The target is the bacterial small ribosomal subunit protein uS19.

Target sequence: MAEKEIFVEPKLLKRITNMNEKGEKFLIKTWSRRSSVIQEMVGHTIAVYNGRIHVPVYVTRDMTGHKLGEFAPTRTFRGHGSKSKERSKAQK

Starting binder: SEEELEEEAKEFQRDFNELHEYVEAKDRKEALRVLRRMVRKYKNSKSEDLREFLEMLAITVMIYLALLKRGLPLSAWFGLLEEKKKVYEEWVAQ

Computed backbone of the complex, before any changes:
């Protein structure tokens, strides 16, 4: 189910769209951990902030539907549940 | 010169497109072959932007391919970052 769960920060979406039009691939830095991976991002390298560094991610088709933050964990929360009720995409 | 940098960028884009096709086909051996060739070819580029992108591309593609080979979930992405950074450094040093 992906109705209202698909969010992409407008600035990030604009950057991706512009680069796709030009056929160019540059490193894209983002702080938008809650943005979903969409088909337009496939083939881009996106560096996602995790509170300490930007973790680079090469976006593949397998990743569509996931959130960017899933690839850049904060290490403070190993998924045991202190904030993990957010594992549902609807919570972010 | 600007012309040399433009030509390098176009050649890099063609190599990238080849890499991307192998990665999307999940052809790990060919993707790695192309990637290693790209590292040898561009590691000493006069373009700092290209060298930075090459490093991030190589590390991240290696992470993805390792996840495929090891049967690990995508959520294991971060755990491979330091390992593949070291591999990239070794590739550049040879």
């Amino acid at each position: 189910m992906a109705e209202k769960e698909i969010f992409v920060e407008p600035k990030l979406l604009k950057r991706i769209t512009n680069m796709n039009e030009k056929g160019e691939k540059f490193l894209i830095k983002t702080w938008s951990r809650r943005s979903s991976v969409i088909q337009e991002m496939v083939g881009h390298t996106i560096a996602v902030y995790n509170g300490r560094i930007h973790v680079p991610v090469y976006v593949t088709r397998d990743m569509t539907g996931h959130k960017l933050g899933e690839f850049a964990p904060t290490r403070t929360f190993r998924g045991h549940g202190s904030k993990s009720k957010e594992r549902s995409k609807a919570q972010k | 010169s600007e012309e040399e940098l433009e030509e390098e960028a176009k050649e890099f884009q063609r190599d990238f497109n080849e890499l991307h096709e192998y990665v999307e086909a999940k052809d790990r051996k060919e993707a790695l072959r192309v990637l290693r060739r790209m590292v040898r070819k561009y590691k000493n580029s006069k373009s700092e932007d290209l060298r930075e992108f090459l490093e991030m591309l190589a590390i991240t593609v290696m992470i993805y391919l390792a996840l495929l080979k090891r049967g690990l979930p995508l959520s294991a992405w971060f755990g491979l970052l330091e390992e593949k950074k070291k591999v990239y450094e070794e590739w550049v040093a040879q």

All structures and binding changes described here are computed predictions, not measurements.

With F16→W + L74→Y applied to the starting binder, predicted binding is greatly reduced. In the binder's first helix, F16 rests against target K25 and Y58; tryptophan keeps K25 but trades Y58 for G43. In the fourth helix, L74 meets target D62, M63 and F71, while tyrosine hydrogen-bonds to the D62 backbone and also reaches H66. The larger rings may fit less well, but we can't tell which is responsible. The starting design remains the current lead.

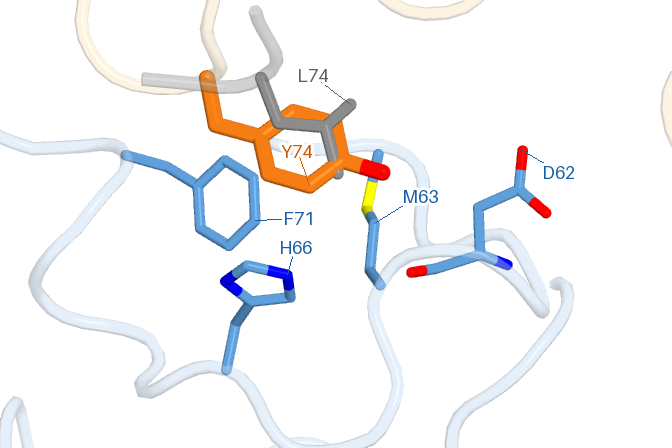
L74→Y beside target D62, M63, H66 and F71, with the old side chain in gray, the new one in orange and target residues in blue. Each close-up shows one of several predicted models, with close polar atoms joined by dashes; the text follows the consensus of the predictions, so the two can differ.

The H20→F + F78→A mutant is predicted to fall far short of the current lead, and the model cannot place it reliably on the target. Consider what the original residues do: H20 touches target V42 and hydrogen-bonds to Y58, while F78 covers target V55, P73 and R75. Phenylalanine cannot make that hydrogen bond, and alanine offers little surface, so the first and fourth helices plausibly lose their footing together.

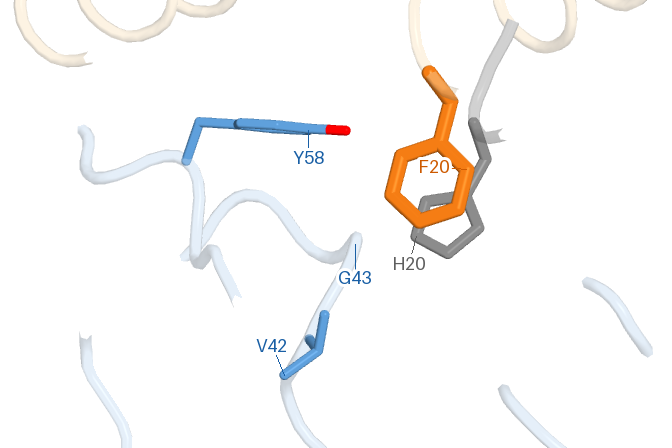
H20→F, shown with target V42, G43 and Y58.

Introduce W77→Y + F78→E and what you get is a decline in predicted binding. Binder W77 hydrogen-bonds to the backbone of target P56 and nestles among V57, Y58, M63 and F71. Tyrosine preserves the bond but loses Y58. Next door, glutamate at 78 holds on to target P73 alone. This largely nonpolar patch seems to prefer the broader, greasier pair.

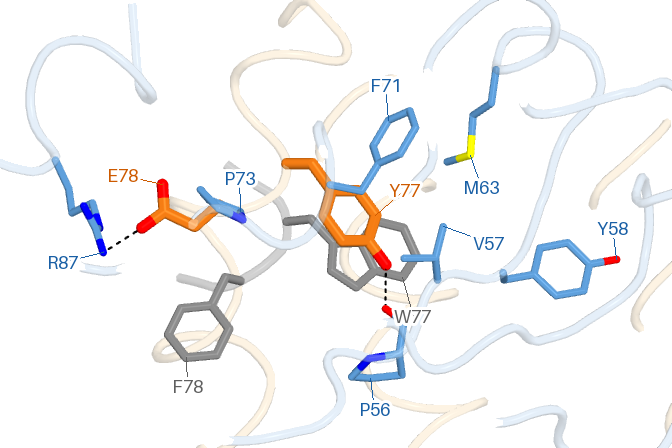
W77→Y + F78→E against target P56, V57, Y58, M63, F71 and P73.

With N17→K + S75→I applied, modelled binding is enhanced. Neither asparagine nor lysine at 17 makes a lasting contact, and isoleucine at 75 only grazes target H66, E70 and F71, where serine brushed E70. Elsewhere, binder Q13 now meets target E24 and the K25 backbone, and binder E52 settles against target L27. The benefit may be indirect, and we can't assign it to either substitution. This mutant becomes the current lead.

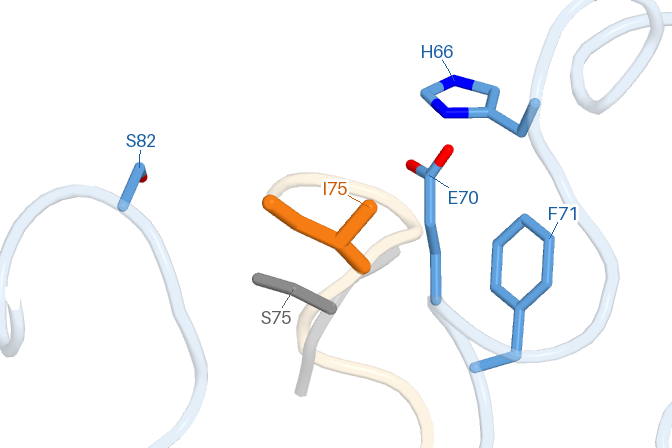
S75→I, shown with target H66, E70 and F71.

The F78→S + G79→K mutant is expected to underperform the current lead. Serine at 78 still touches target P73 but no longer reaches V55, and position 79 has no stable partner as either glycine or lysine. Binder W77 also loses its packing against target P56. A salt bridge appears between binder E52 and target K29, apparently too little to offset the thinner hydrophobic cover.

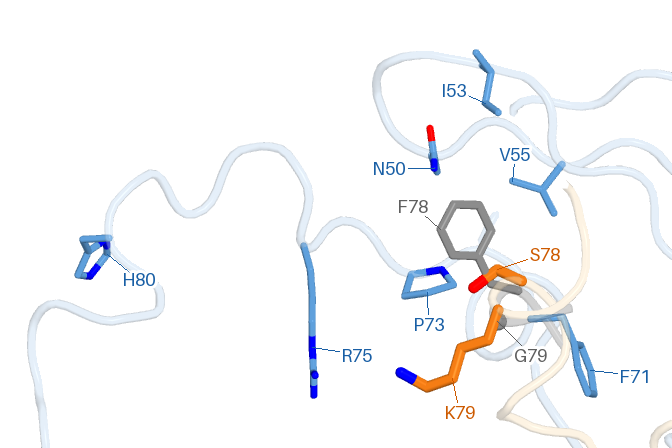
F78→S + G79→K, with target V55, F71, P73 and R75 in view.

Make L57→E + W77→K and you get a steep decline in predicted binding, with no dependable model of the complex. In the current lead, L57 in the third helix leans on target Y58, and W77 lies across target P56, V57, Y58, M63 and F71. Both substitutions put charges at the center of the interface, where shedding their surrounding water is likely to be costly.

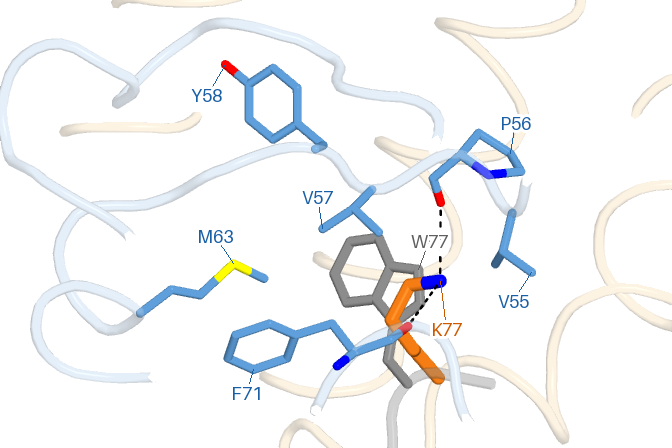
W77→K, shown with target P56, V57, Y58, M63 and F71.

With F16→R + I75→S in place, predicted binding is enhanced. Arginine at 16 gives up target Y58 and stays against K25, despite their like charges, while the restored serine at 75 has no steady partner. Those local contacts don't explain the gain, but changes elsewhere might. Binder K17 now hydrogen-bonds to the backbone of target G23, binder E52 forms a salt bridge with target K29, and binder Y64 presses against target D62. This is now the current lead, carrying R16 and K17 forward.

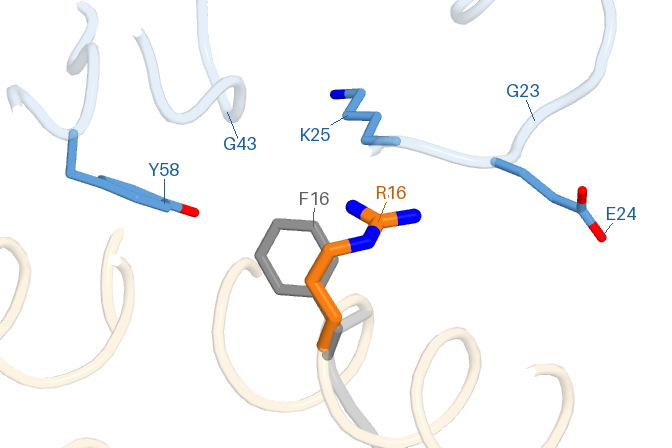
F16→R among target G23, E24, K25, G43 and Y58.

The F53→I + L81→F mutant underperforms the current lead by a wide margin in the prediction. Binder F53, in the third helix, spans target loop residues K25, F26 and L27, and isoleucine loses K25. Position 81 touches target P56 as either leucine or phenylalanine. The binder's K17 hydrogen bond and E52 salt bridge also disappear, suggesting that it sits differently along the loop.

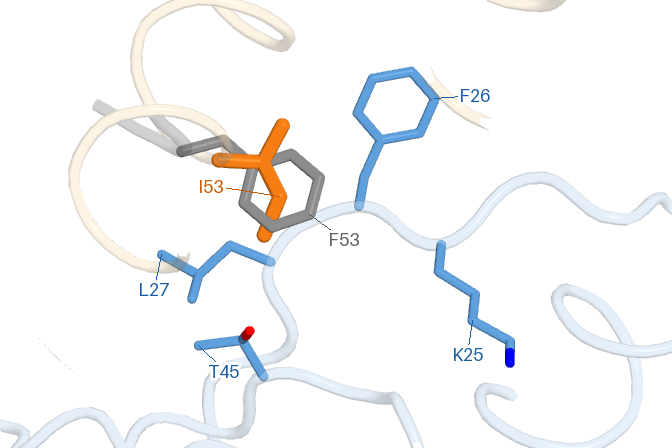
F53→I next to target K25, F26, L27 and T45.

Introduce R16→E + K17→Q and the result is a decline in computed binding. Glutamate at 16 turns the like-charge pairing with target K25 into a salt bridge, which sounds attractive. But glutamine at 17 loses the bond to the target's G23 backbone, and binder Y64 loses its packing against target D62. Matching one pair of charges doesn't guarantee a better interface overall.

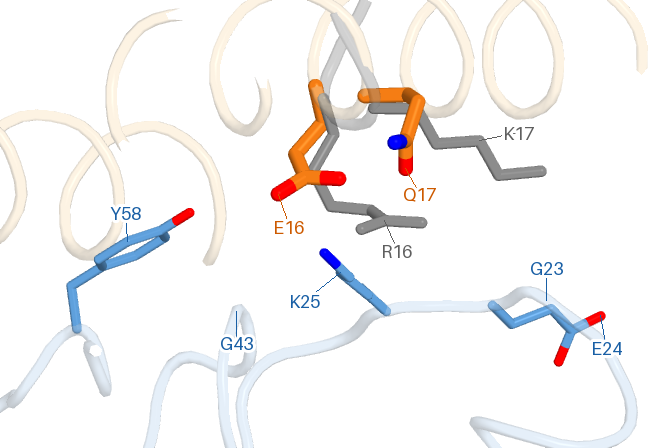
R16→E + K17→Q beside target G23, E24 and K25.

With W77→Y + F78→D applied, binding is predicted to be reduced. Tyrosine at 77 hydrogen-bonds to the target backbone at P56 and Y58, yet gives up tryptophan's packing against Y58. Aspartate at 78 keeps target P73 and loses V55. As with the earlier tyrosine and glutamate pair, the likely cost is lost nonpolar contact, which added hydrogen bonding doesn't seem to repay.

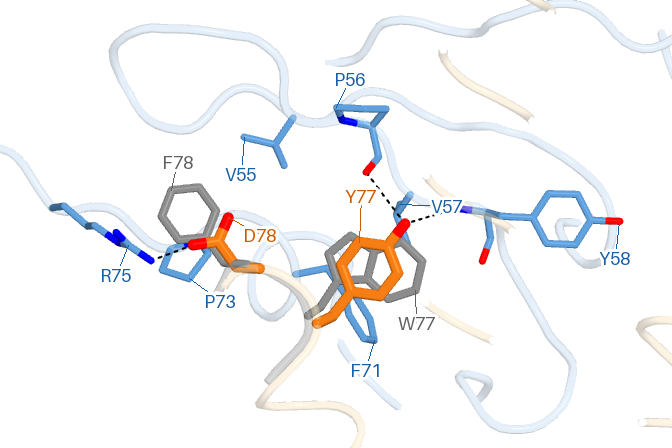
W77→Y + F78→D, shown with target V55, P56, V57, Y58, F71 and P73.

The L57→P + F78→W mutant is predicted to trail far behind the current lead, and no trustworthy bound arrangement emerges. Proline lacks the backbone hydrogen that a helix relies on, so it may distort the third helix just where L57 meets target Y58. Tryptophan could also crowd target V55 and P73, though we can't judge it separately here.

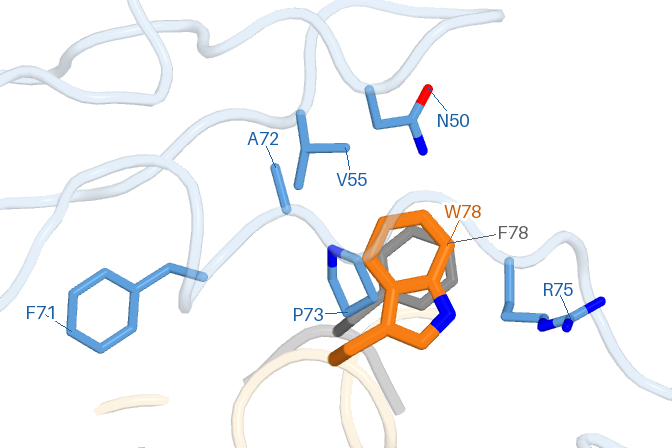
F78→W, with target N50, V55, F71, P73 and R75 in view.

Bring in Q13→M + E52→D and you get a large drop in predicted binding. Methionine at 13 lies against target E24 and K25 but cannot reproduce glutamine's hydrogen bond to the K25 backbone. Aspartate at 52 keeps the negative charge, yet loses both the contact with target L27 and the salt bridge to K29. It is one carbon shorter than glutamate, so reach may matter as much as charge.

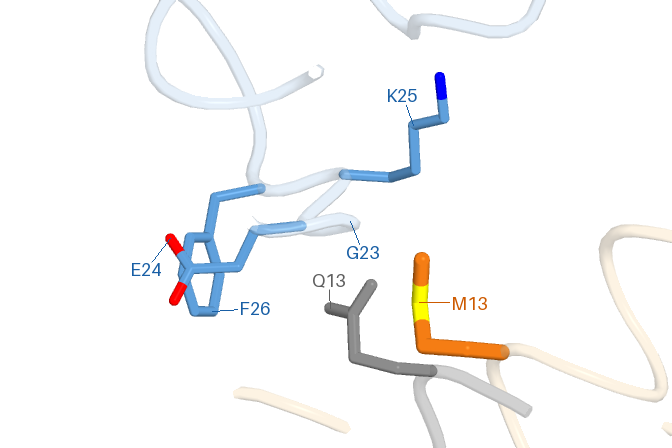
Q13→M alongside target G23, E24, K25 and F26.

With Q13→L + T60→S applied, modelled binding is roughly maintained. Leucine at 13 touches target E24 and F26 but loses the K25 backbone bond. In the third helix, serine at 60 keeps threonine's contacts with target P56, V57 and Y58, and adds a hydrogen bond to the Y58 backbone. The substitutions may offset each other, or each may be harmless. The current lead stays as it is.

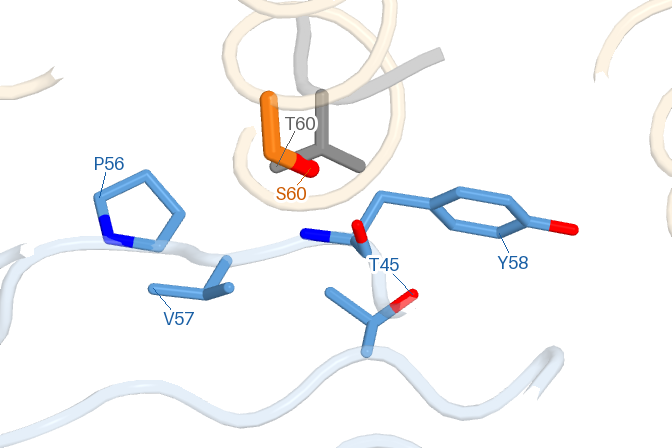
T60→S against target T45, P56, V57 and Y58.

The Q13→W + L81→T mutant is expected to do much worse than the current lead, and its position on the target is uncertain. Tryptophan brings a bulky ring to the spot where glutamine bonds to the target's K25 backbone. Threonine is shorter and more polar than the leucine that covers target P56, and less at home in a helix. Either could contribute.

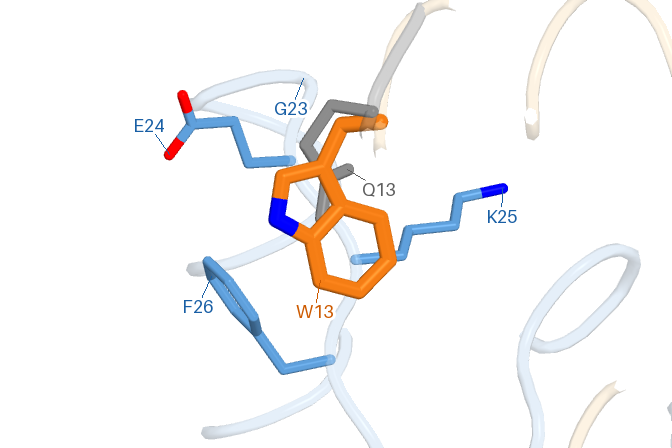
Q13→W, with the mutant laid onto the earlier design's pose beside target G23, E24, K25 and F26.

Introduce R16→Q + F53→T and what you get is essentially no shift in predicted binding. Glutamine at 16 removes the like charge near target K25 and hydrogen-bonds to its backbone. Threonine at 53 covers less of the loop than phenylalanine, but retains target F26 and bonds to the L27 backbone. These polar contacts may compensate for the missing ring and for the backbone bonds that binder Q13 and K17 lose. Neither substitution is carried forward.

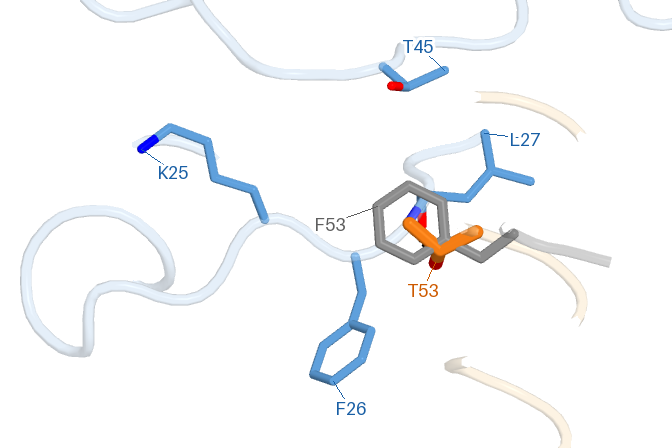
F53→T, shown with target K25, F26, L27 and T45.

With F53→V + Y64→K applied, computed binding is sharply reduced. Valine at 53 touches only target F26, and although it resembles threonine in shape, it has no hydroxyl to offer the backbone. Binder Y64 lies against target T60 and D62 and hydrogen-bonds to D62. Lysine stays against T60, bonds to it and forms a salt bridge with D62. Those links apparently cannot make up for removing both aromatic rings.

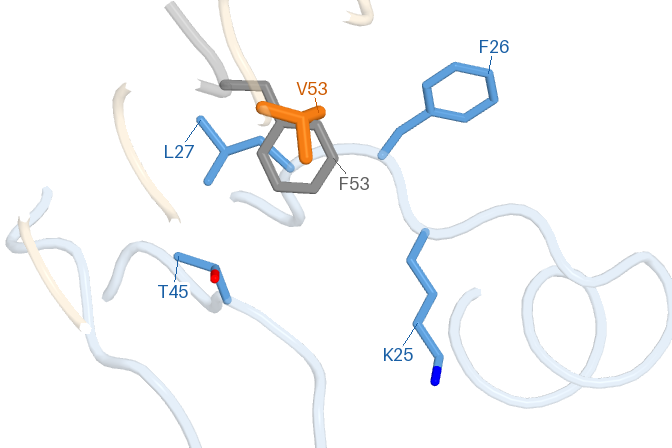
F53→V beside target K25, F26, L27 and T45.

The R16→M + L81→E mutant falls far below the current lead in predicted binding. Methionine at 16 only skims target K25. Glutamate at 81 leaves target P56 for a salt bridge with R75, and binder W77 loses its bond to the P56 backbone along with its contact with target V57. One reading is that L81 helps keep the tryptophan seated on the target's strand.

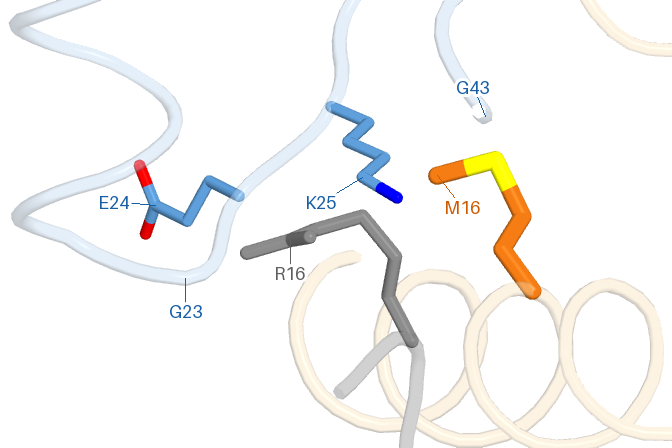
R16→M among target G23, E24, K25 and G43.

Make Q13→R + L74→N and you see a decline in modelled binding. Arginine at 13 lets go of target E24 and K25 and makes only glancing contact with G23. Asparagine at 74 leaves target D62 and M63, instead hydrogen-bonding to H66 and E70 and touching F71. The new contacts seem to be worth less than those surrendered.

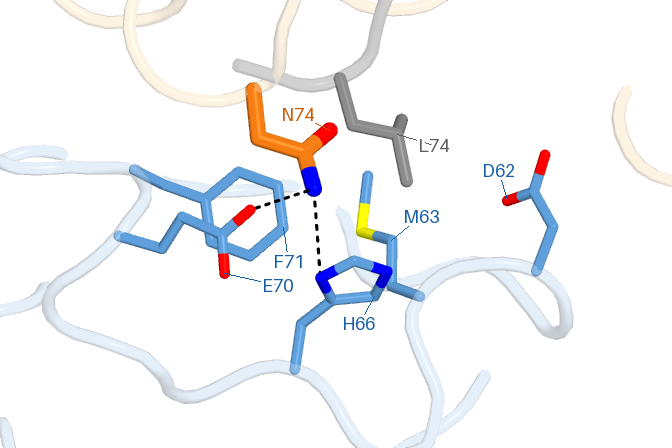
L74→N, with target D62, M63, H66, E70 and F71 in view.

With R16→E + K26→H applied, predicted binding is greatly reduced. Glutamate at 16 again pairs with target K25, and binder Y64 again loses its packing against target D62. Histidine at 26, in a binder loop, also gives up lysine's salt bridge to D62. The drop is larger than with R16→E + K17→Q, which hints that this bridge matters, though no mutant changes K26 alone.

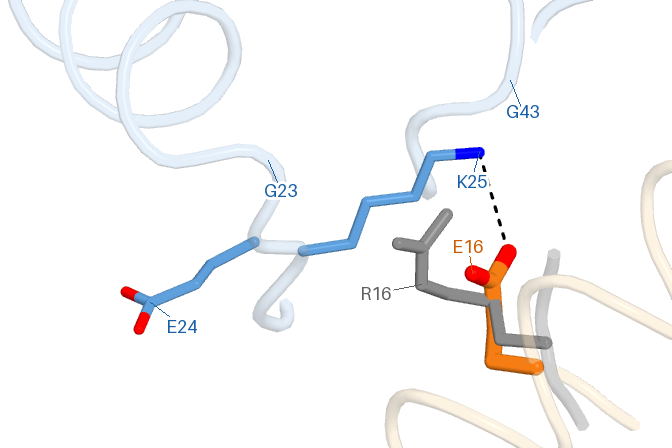
R16→E, shown with target G23, E24, K25 and G43.

The best design in the series is therefore the starting binder with F16→R + N17→K. It is predicted to bind far better than the start, and its interface is modelled with confidence.

Its sequence: SEEELEEEAKEFQRDRKELHEYVEAKDRKEALRVLRRMVRKYKNSKSEDLREFLEMLAITVMIYLALLKRGLPLSAWFGLLEEKKKVYEEWVAQ

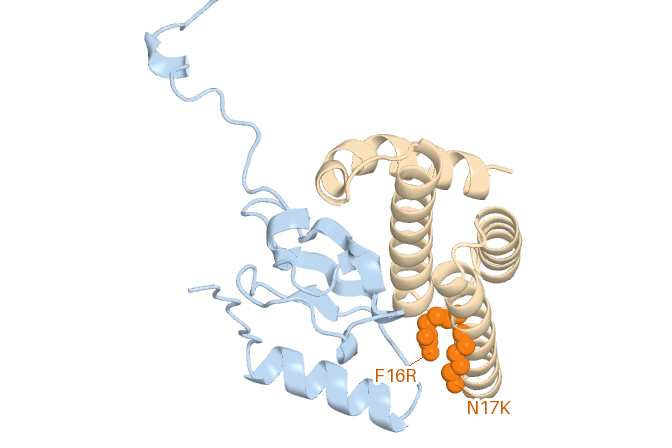
The whole final complex, with the target in pale blue, the binder in pale orange and the side chains of F16→R + N17→K as orange spheres.

So what does this target want from a binder? The predictions favor a largely hydrophobic face over the target strand from V55 to Y58 and the nearby M63, F71 and P73. On the binder, that means tryptophan at 77, combining broad packing with a backbone hydrogen bond, phenylalanine at 78, and leucines at 57, 74 and 81. Binder V23, M56 and V61 complete that face, with a small hydroxyl side chain at 60.

Around this center, the predictions favor polar side chains with the right reach. Binder H20 bonds to target Y58, binder K26 and Y64 engage target D62, and binder glutamates 24 and 52 pair with target R61 and K29, respectively. Along the target loop from G23 to L27, the preferred binder set is Q13, R16, K17 and F53, although glutamine at 16 together with threonine at 53 does about as well.

Because the substitutions come in pairs, what to avoid at any one position is an inference. Still, the predictions disfavor charges or small polar residues in place of the large central hydrophobic ones, proline within the third helix, a shorter acid at 52 and glutamate at 16. They favor keeping the nonpolar packing intact over trading it for a new salt bridge.